# Mutating a minibinder against a Streptomyces UTRA domain-containing protein

The target was a UTRA domain-containing protein from Streptomyces.

Target sequence: MREGTTRYVEMQTGRRPHTGRDWWTARLATAAELELLRLEGPAAVAEARHVAYDAEGRALTYEVGVSPGGRWTRTDEYSMTD

Starting binder sequence: GFSPFGPPVEVVKAKSPKEARKALRKLKKELPAFAVLLDSAIEFLKKLPDDKVILILIFQKGGEAKQVNVYVGDDEKKLFALYQ

Structure prediction before any mutation:
């Protein structure tokens, strides 16, 4: 998604993305979201937002999306022998 | 462009952020499951200079994910060329 968004932005504006900012949160789905995502409520969704800016701080893109919660999205492994 | 969601279910082409916001408010009535996402896009659009051209793609992929993408440009021919 982001690589495709970056290419699309460059093709359309002639301005190269320089900086990105991301936000995420978990929240309860609205009733309409439950139906569309085929979830039985109450249920959580993950909401993510992204903005890309050029080198002069001008906004080029905004993306906002929602997906079902309760999915593992990251794992970390670390040593405990220190 | 590229999308893991397939082709967009809605496309908005607007000559200004104000025109784009008006279109999204109308779409909220037609697509209530996107209301939160569309409101977020409307708030983003309020921050843009009035002379920007706007392309908005709305994606839906079954029970997996929903997304709204806003693209900001200066030239409507260039910005709109990829979607008709």
């Amino acid at each position: 998604m982001r690589e495709g968004t970056t290419r699309y932005v460059e093709m359309q504006t002639g301005r190269r993305p320089h900086t990105g900012r991301d936000w995420w949160t978990a929240r309860l789905a609205t009733a309409a979201e439950l139906e569309l995502l085929r979830l039985e409520g109450p249920a959580a969704v993950a909401e993510a937002r992204h903005v890309a800016y050029d080198a002069e701080g001008r906004a080029l893109t905004y993306e906002v999306g929602v997906s079902p919660g309760g999915r593992w999205t990251r794992t970390d492994e670390y040593s405990m022998t220190d | 462009g590229f999308s893991p969601f397939g082709p967009p279910v809605e496309v908005v082409k607007a000559k200004s952020p104000k025109e784009a916001r008006k279109a999204l408010r109308k779409l909220k009535k037609e697509l209530p499951a996107f209301a939160v996402l569309l409101d977020s896009a409307i708030e983003f659009l309020k921050k843009l200079p009035d002379d920007k051209v706007i392309l908005i793609l709305i994606f839906q992929k079954g029970g997996e994910a929903k997304q709204v993408n806003v693209y900001v440009g200066d030239d409507e021919k260039k910005l709109f060329a990829l979607y008709q």

All structures and binding effects here were predicted from computer models of the interface, and none was measured.

## G62P

The G62P mutant's predicted grip on the target was no tighter or looser than before. Binder Gly62, in a loop, only grazed target Leu36, and proline only grazed target Arg38. Proline restricts a backbone that glycine leaves flexible, but that brought no evident benefit here. The starting design remained the running best.

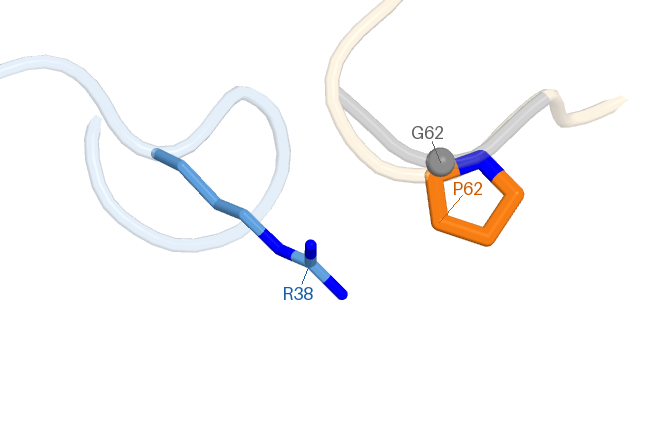
G62P is shown with target Arg38, with the old side chain in gray, the new one in orange and target residues in blue. These views use one predicted model apiece and draw its polar contacts as dashes; the text counts only contacts that most of the models share.

## Q60E

Incorporating Q60E was not predicted to alter affinity. Gln60, on the binder's second strand, had rested against target Leu36. Glutamate, whose charge is a poor match for leucine, made no lasting contact, while binder Phe2 picked up target Tyr8. The mutation was not kept.

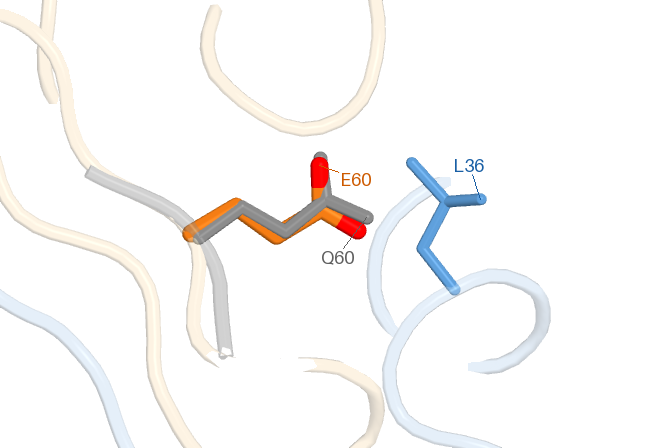
Q60E is shown with target Leu36.

## K66W

As I read the predictions, K66W was a gain for binding. Lys66, on the binder's third strand, had lain against target Leu36, Leu37 and Val66 and formed a backbone hydrogen bond with that valine. Tryptophan preserved all of this and also reached target Glu33. Its broad ring probably covered the hydrophobic patch better than a slender, charged lysine could. This mutant became the running best.

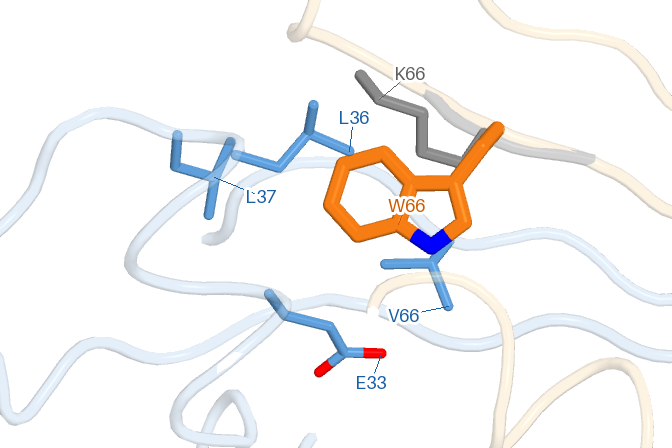
K66W is shown with target Glu33, Leu36, Leu37 and Val66.

## Q84N

Binding was modelled for Q84N, which neither helped nor hurt. Gln84 was the binder's last residue and had no consistent contact with the target, and the shorter asparagine had none either. The running best still carried only K66W.

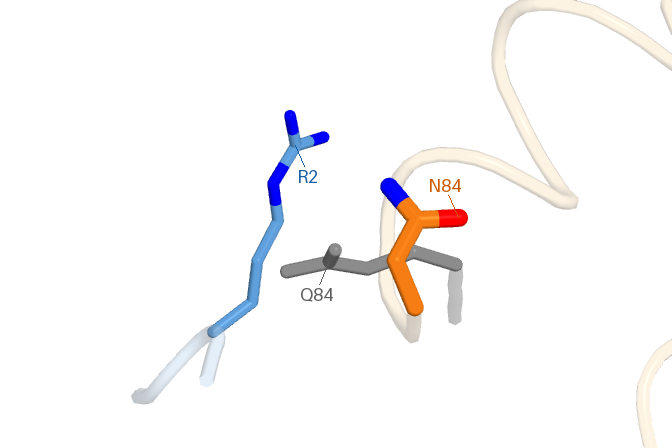
Q84N is shown with target Arg2.

## K47S

The K47S mutant was predicted to hold the target about as tightly as the running best. Position 47 lay on the binder's second helix, where neither lysine nor serine engaged the target, so removing the positive charge probably mattered little. The mutation was set aside.

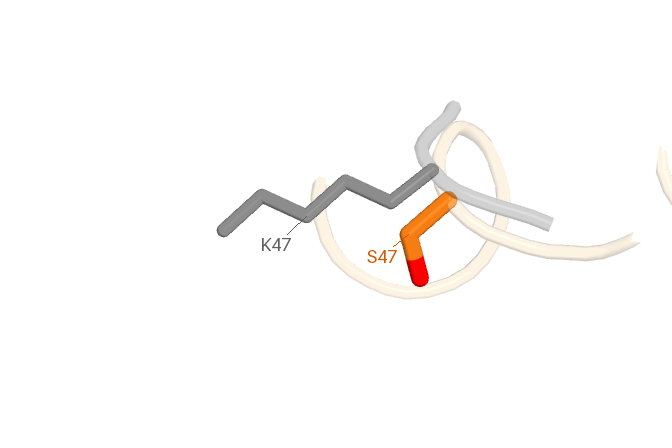
K47S is shown, with no target residue near enough to draw.

## P32Y + A65G

Incorporating P32Y + A65G left the computed affinity essentially unchanged. In a binder loop, Tyr32 settled against target Ala32, which proline had only brushed. On the third strand, binder Ala65 had touched target Ser67, whereas glycine merely skimmed target Val66, Ser67 and Pro68. A gain and a loss may have cancelled, or neither may have mattered. Both mutations were dropped.

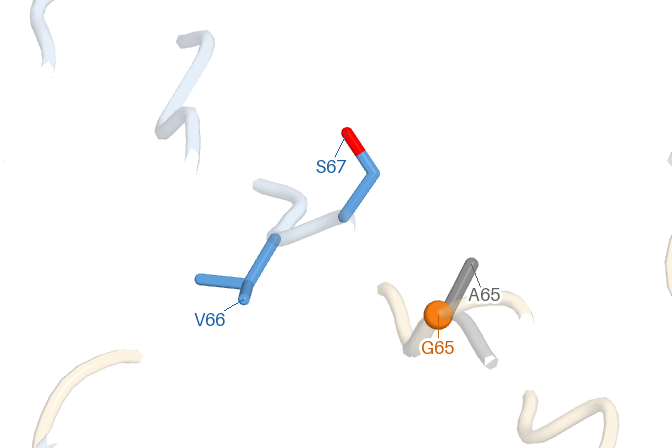
A65G is shown with target Val66 and Ser67.

## Q60L + V72I

To my eye, Q60L + V72I was a non-event for predicted binding. Binder Leu60 met target Leu36, as glutamine had. On the third strand, binder Ile72 retained valine's packing and backbone hydrogen bond with target Leu60, added contacts with target Ala59 and Thr61, and hydrogen-bonded through its backbone to target Arg15. Binder Phe44 meanwhile traded target Ala59 for Val51. Extra contacts did not add up to a better design, and neither mutation was kept.

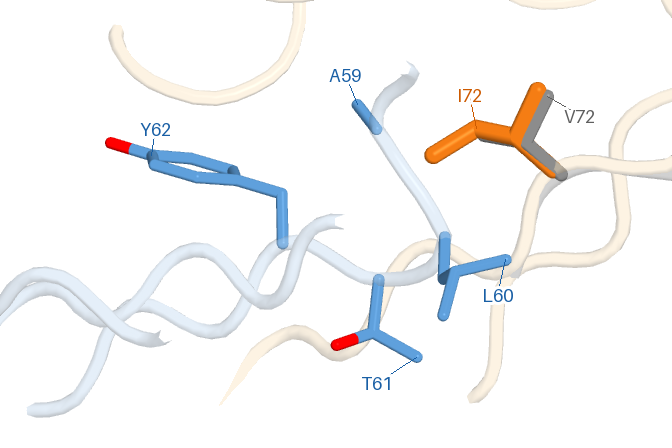
V72I is shown with target Ala59, Leu60, Thr61 and Tyr62.

## Q67A

Binding was computed for Q67A, which made no appreciable difference. Gln67, on the binder's third strand, had lain against target Gly65, while alanine scarcely reached target Val64 and Gly65. That packing seemed dispensable in this design, and the running best kept its glutamine.

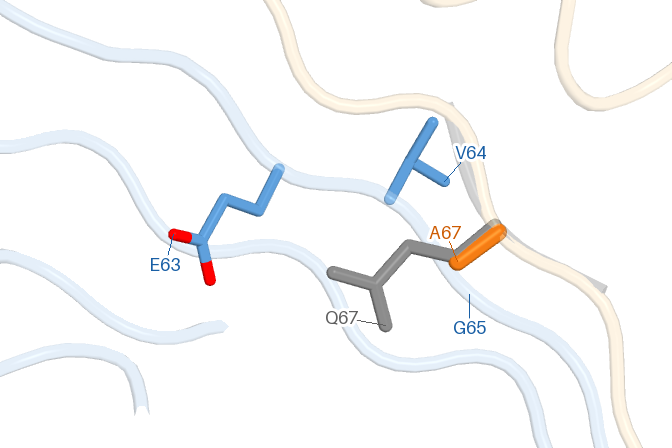
Q67A is shown with target Glu63, Val64 and Gly65.

## S40T + V70E

The S40T + V70E mutant's predicted grip was far looser than that of the running best. Ser40, on the binder's second helix, had hydrogen-bonded to target Tyr62 and touched target Val64. Threonine lost both interactions, leaning instead on target Arg49 and Tyr62. On the third strand, binder Glu70 kept valine's backbone hydrogen bond and packing with target Tyr62, but placed a charge where a nonpolar group had been.

Either the lost hydrogen bond or the cost of partly burying a carboxylate could explain the drop. The mutations were never tested separately, and both were rejected.

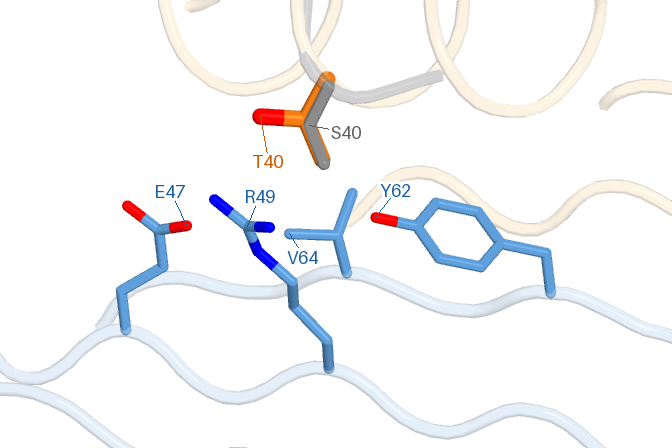
S40T is shown with target Glu47, Arg49, Tyr62 and Val64.

## P32I + F44N

Incorporating P32I + F44N was predicted to reduce affinity sharply. The mutant could not be placed on the target with confidence, so its contacts were unknown. Binder Pro32 had hardly touched target Ala32, whereas Phe44, on the binder's second helix, had nestled against target Ala59 and Tyr62. Replacing that ring with a small polar amide was the likelier cause, although isoleucine's part could not be excluded. Neither mutation went forward.

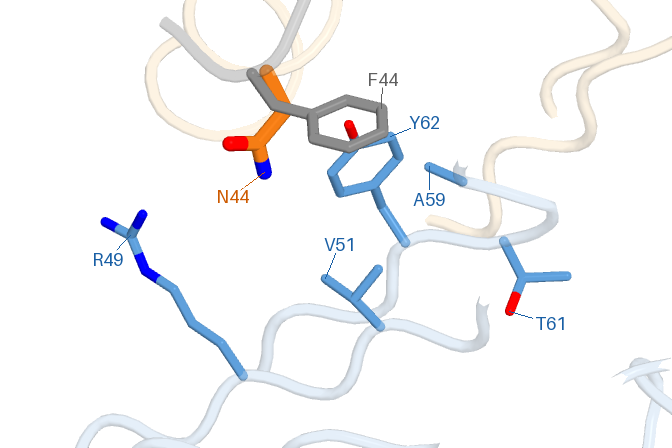
F44N is shown with target Arg49, Val51, Ala59, Thr61 and Tyr62.

## V36L

I took V36L to be neutral for predicted binding. Val36, on the binder's second helix, had touched target Arg27, and the longer leucine reached target Thr30 as well. The site apparently had room for a larger hydrophobic group without rewarding it, so valine stayed.

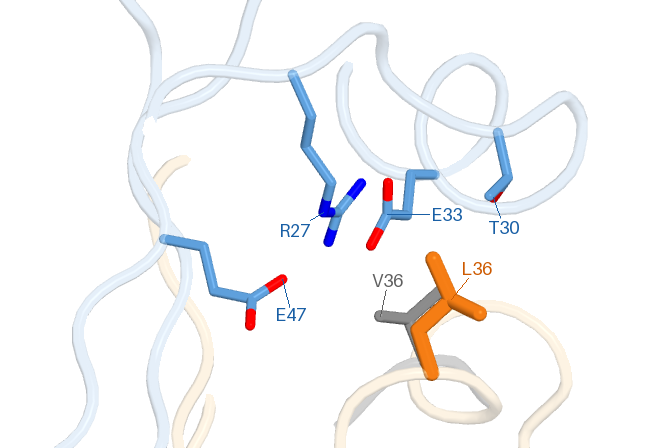
V36L is shown with target Arg27, Thr30, Glu33 and Glu47.

## A33V

Binding was modelled for A33V, which neither strengthened nor weakened it. From a binder loop, Ala33 had contacted Ala32 and Leu36 on a target helix. Valine added target Glu33, though a charged neighbor probably offered little to its methyl groups. The running best was unchanged.

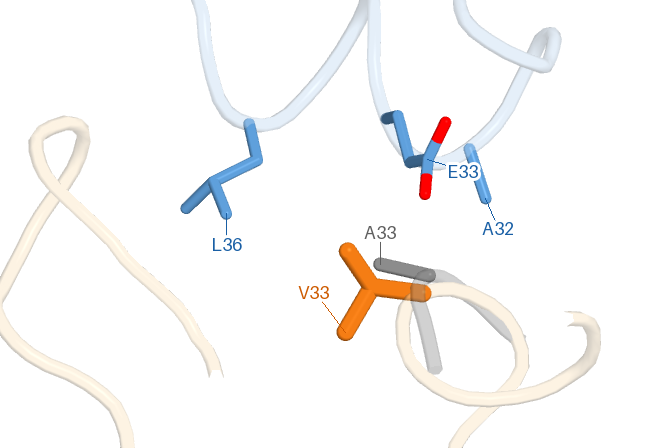
A33V is shown with target Ala32, Glu33 and Leu36.

## G62P + Q84N

The G62P + Q84N mutant's predicted grip was tighter than before. Neither binder loop position held a steady contact with the target, before or after mutation, and the differences appeared elsewhere. Binder Pro4 gained target Tyr8, and binder Phe5 gained target Thr5 and Tyr8. Binder Gln60 released target Leu36, and binder Trp66 released target Glu33 and Leu37.

Each mutation had been neutral alone, G62P in the starting design and Q84N alongside K66W. A stiffer loop may have shifted how the binder sat, but local contacts did not explain the gain. Both mutations joined K66W in the running best.

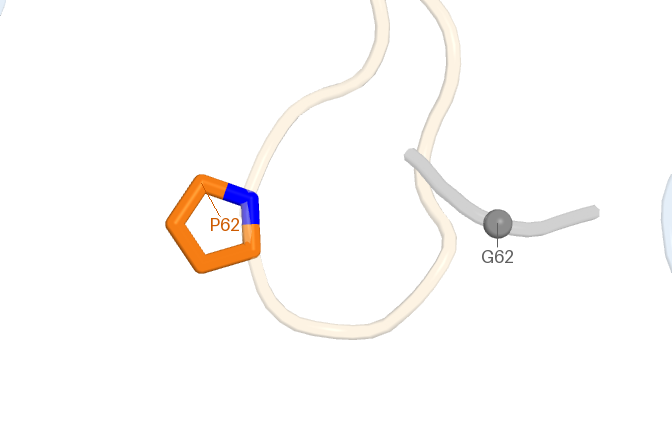
G62P is shown with the old binder laid onto the new pose and no target residue near enough to draw.

## Q67A in the Pro62 background

Incorporating Q67A this time was predicted to reduce affinity. In the new running best, binder Gln67 hydrogen-bonded to target Glu63 besides touching target Gly65. Alanine could not form that bond and only brushed target Val64 and Gly65. Binder Pro4 and Phe5 also lost their recent contacts, while binder Gln60 and Trp66 recovered their earlier ones.

The hydrogen bond offered a plausible reason why a once harmless mutation now carried a cost: a side chain's value can depend on the rest of the design. Glutamine was retained.

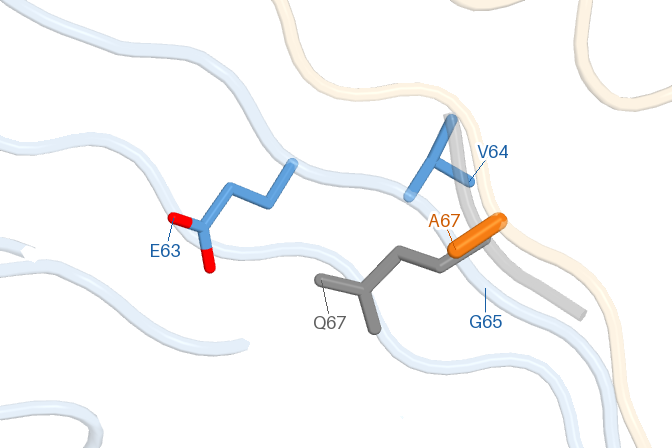
Q67A is shown with target Glu63, Val64 and Gly65.

## W66L + K77E

As I saw it, W66L + K77E made no real difference to predicted binding. Binder Leu66 kept the backbone hydrogen bond with target Val66 and contacted target Leu36, Leu37 and Val66, whereas tryptophan now rested only on Leu36. Position 77, on the binder's third helix, stayed clear of the target with either charge.

Binder Gln60 regained target Leu36 and binder Gly63 formed a backbone hydrogen bond with it, but binder Pro4 and Phe5 let go of the target helix carrying Tyr8. These shifts may have balanced out, and neither mutation was adopted.

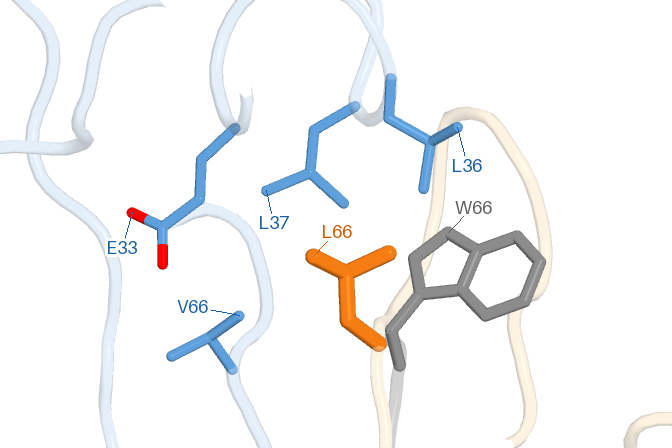
W66L is shown with target Glu33, Leu36, Leu37 and Val66.

## Q60E + Q67A

Binding was computed for Q60E + Q67A, which hurt it. Binder Glu60 touched target Leu36, which glutamine no longer did, while binder Ala67 again forfeited the hydrogen bond to target Glu63. Binder Trp66 spread over target Glu33, Leu37 and Val66, and binder Pro4 and Phe5 lost their hold. Since Q67A alone had been unfavorable in this background, it was probably enough to explain the decline. The pair was discarded.

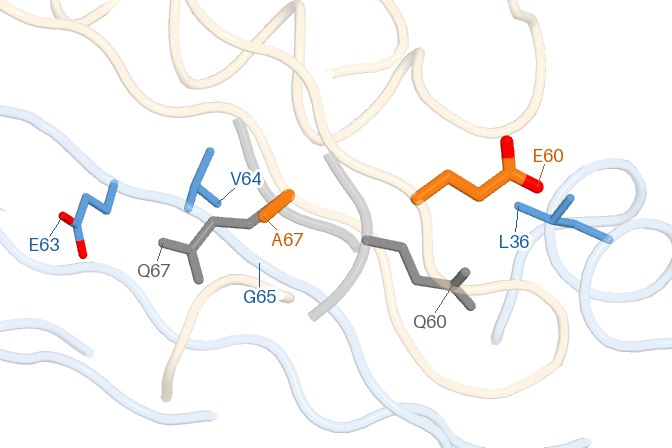
Q60E and Q67A are shown with target Leu36, Glu63, Val64 and Gly65.

## K47S + W66L

The K47S + W66L mutant's predicted grip matched that of the running best. Binder Ser47 stayed off the target, and binder Leu66 again covered target Leu36, Leu37 and Val66 with its backbone hydrogen bond intact. Binder Gln60, Pro62 and Gly63 engaged target Leu36, the last through a backbone hydrogen bond.

Binder Pro4 and Phe5 lost their contacts once more without a net penalty, so that loss alone was unlikely to explain the Q67A results. Neither mutation was kept.

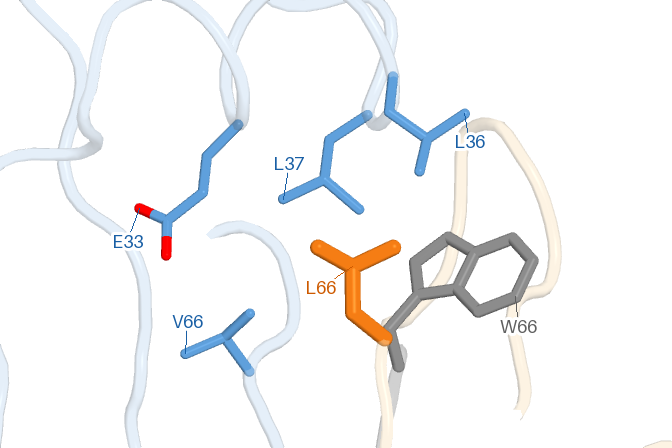
W66L is shown with target Glu33, Leu36, Leu37 and Val66.

## The final design and what the target favors

The best design overall carried G62P + K66W + Q84N. It was predicted to bind far better than the starting design, and its interface was modelled with confidence.

Final binder sequence: GFSPFGPPVEVVKAKSPKEARKALRKLKKELPAFAVLLDSAIEFLKKLPDDKVILILIFQKPGEAWQVNVYVGDDEKKLFALYN

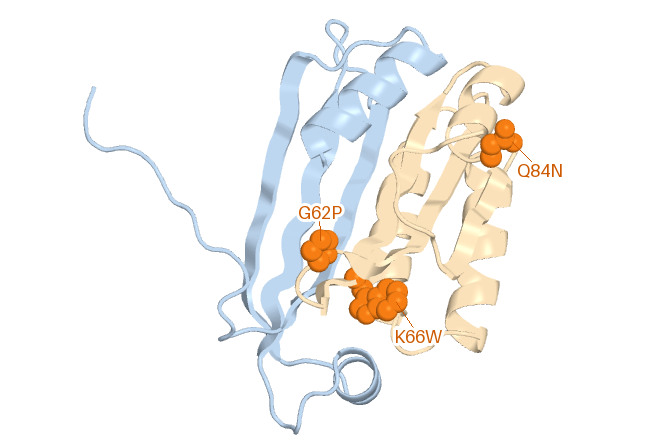
The final complex is shown with the target in pale blue, the binder in pale orange and the side chains that differ from the start as orange spheres.

The predictions favored a binder whose third strand paired with a target strand, through backbone hydrogen bonds from binder Trp66, Val68, Val70 and Val72 to target Val66, Val64, Tyr62 and Leu60, respectively. Along that strand, position 66 suited a hydrophobic side chain facing target Leu36: tryptophan improved on lysine, and leucine later appeared comparable. Position 67 favored glutamine once it could hydrogen-bond to target Glu63.

Beside the strand, the best models kept small, polar Ser40 and aromatic Phe44 of the binder against target Tyr62, with hydrophobic binder Leu37 over target Val64, Gly65 and Val66. Binder Asp74 formed a salt bridge with target Arg15, and binder Leu82 met the target helix carrying Tyr8, though positions 37, 74 and 82 were never varied. Binder Pro62 and Asn84 were favored as a pair, for unclear reasons.

The predictions argued against trimming binder Gln67 in the final design and against disturbing the residues around target Tyr62. Both mutants that put a charged or polar group in place of binder Val70 or Phe44 fared far worse, although each carried a second mutation. Extra bulk at binder positions 33 and 36 was tolerated, but brought no predicted gain.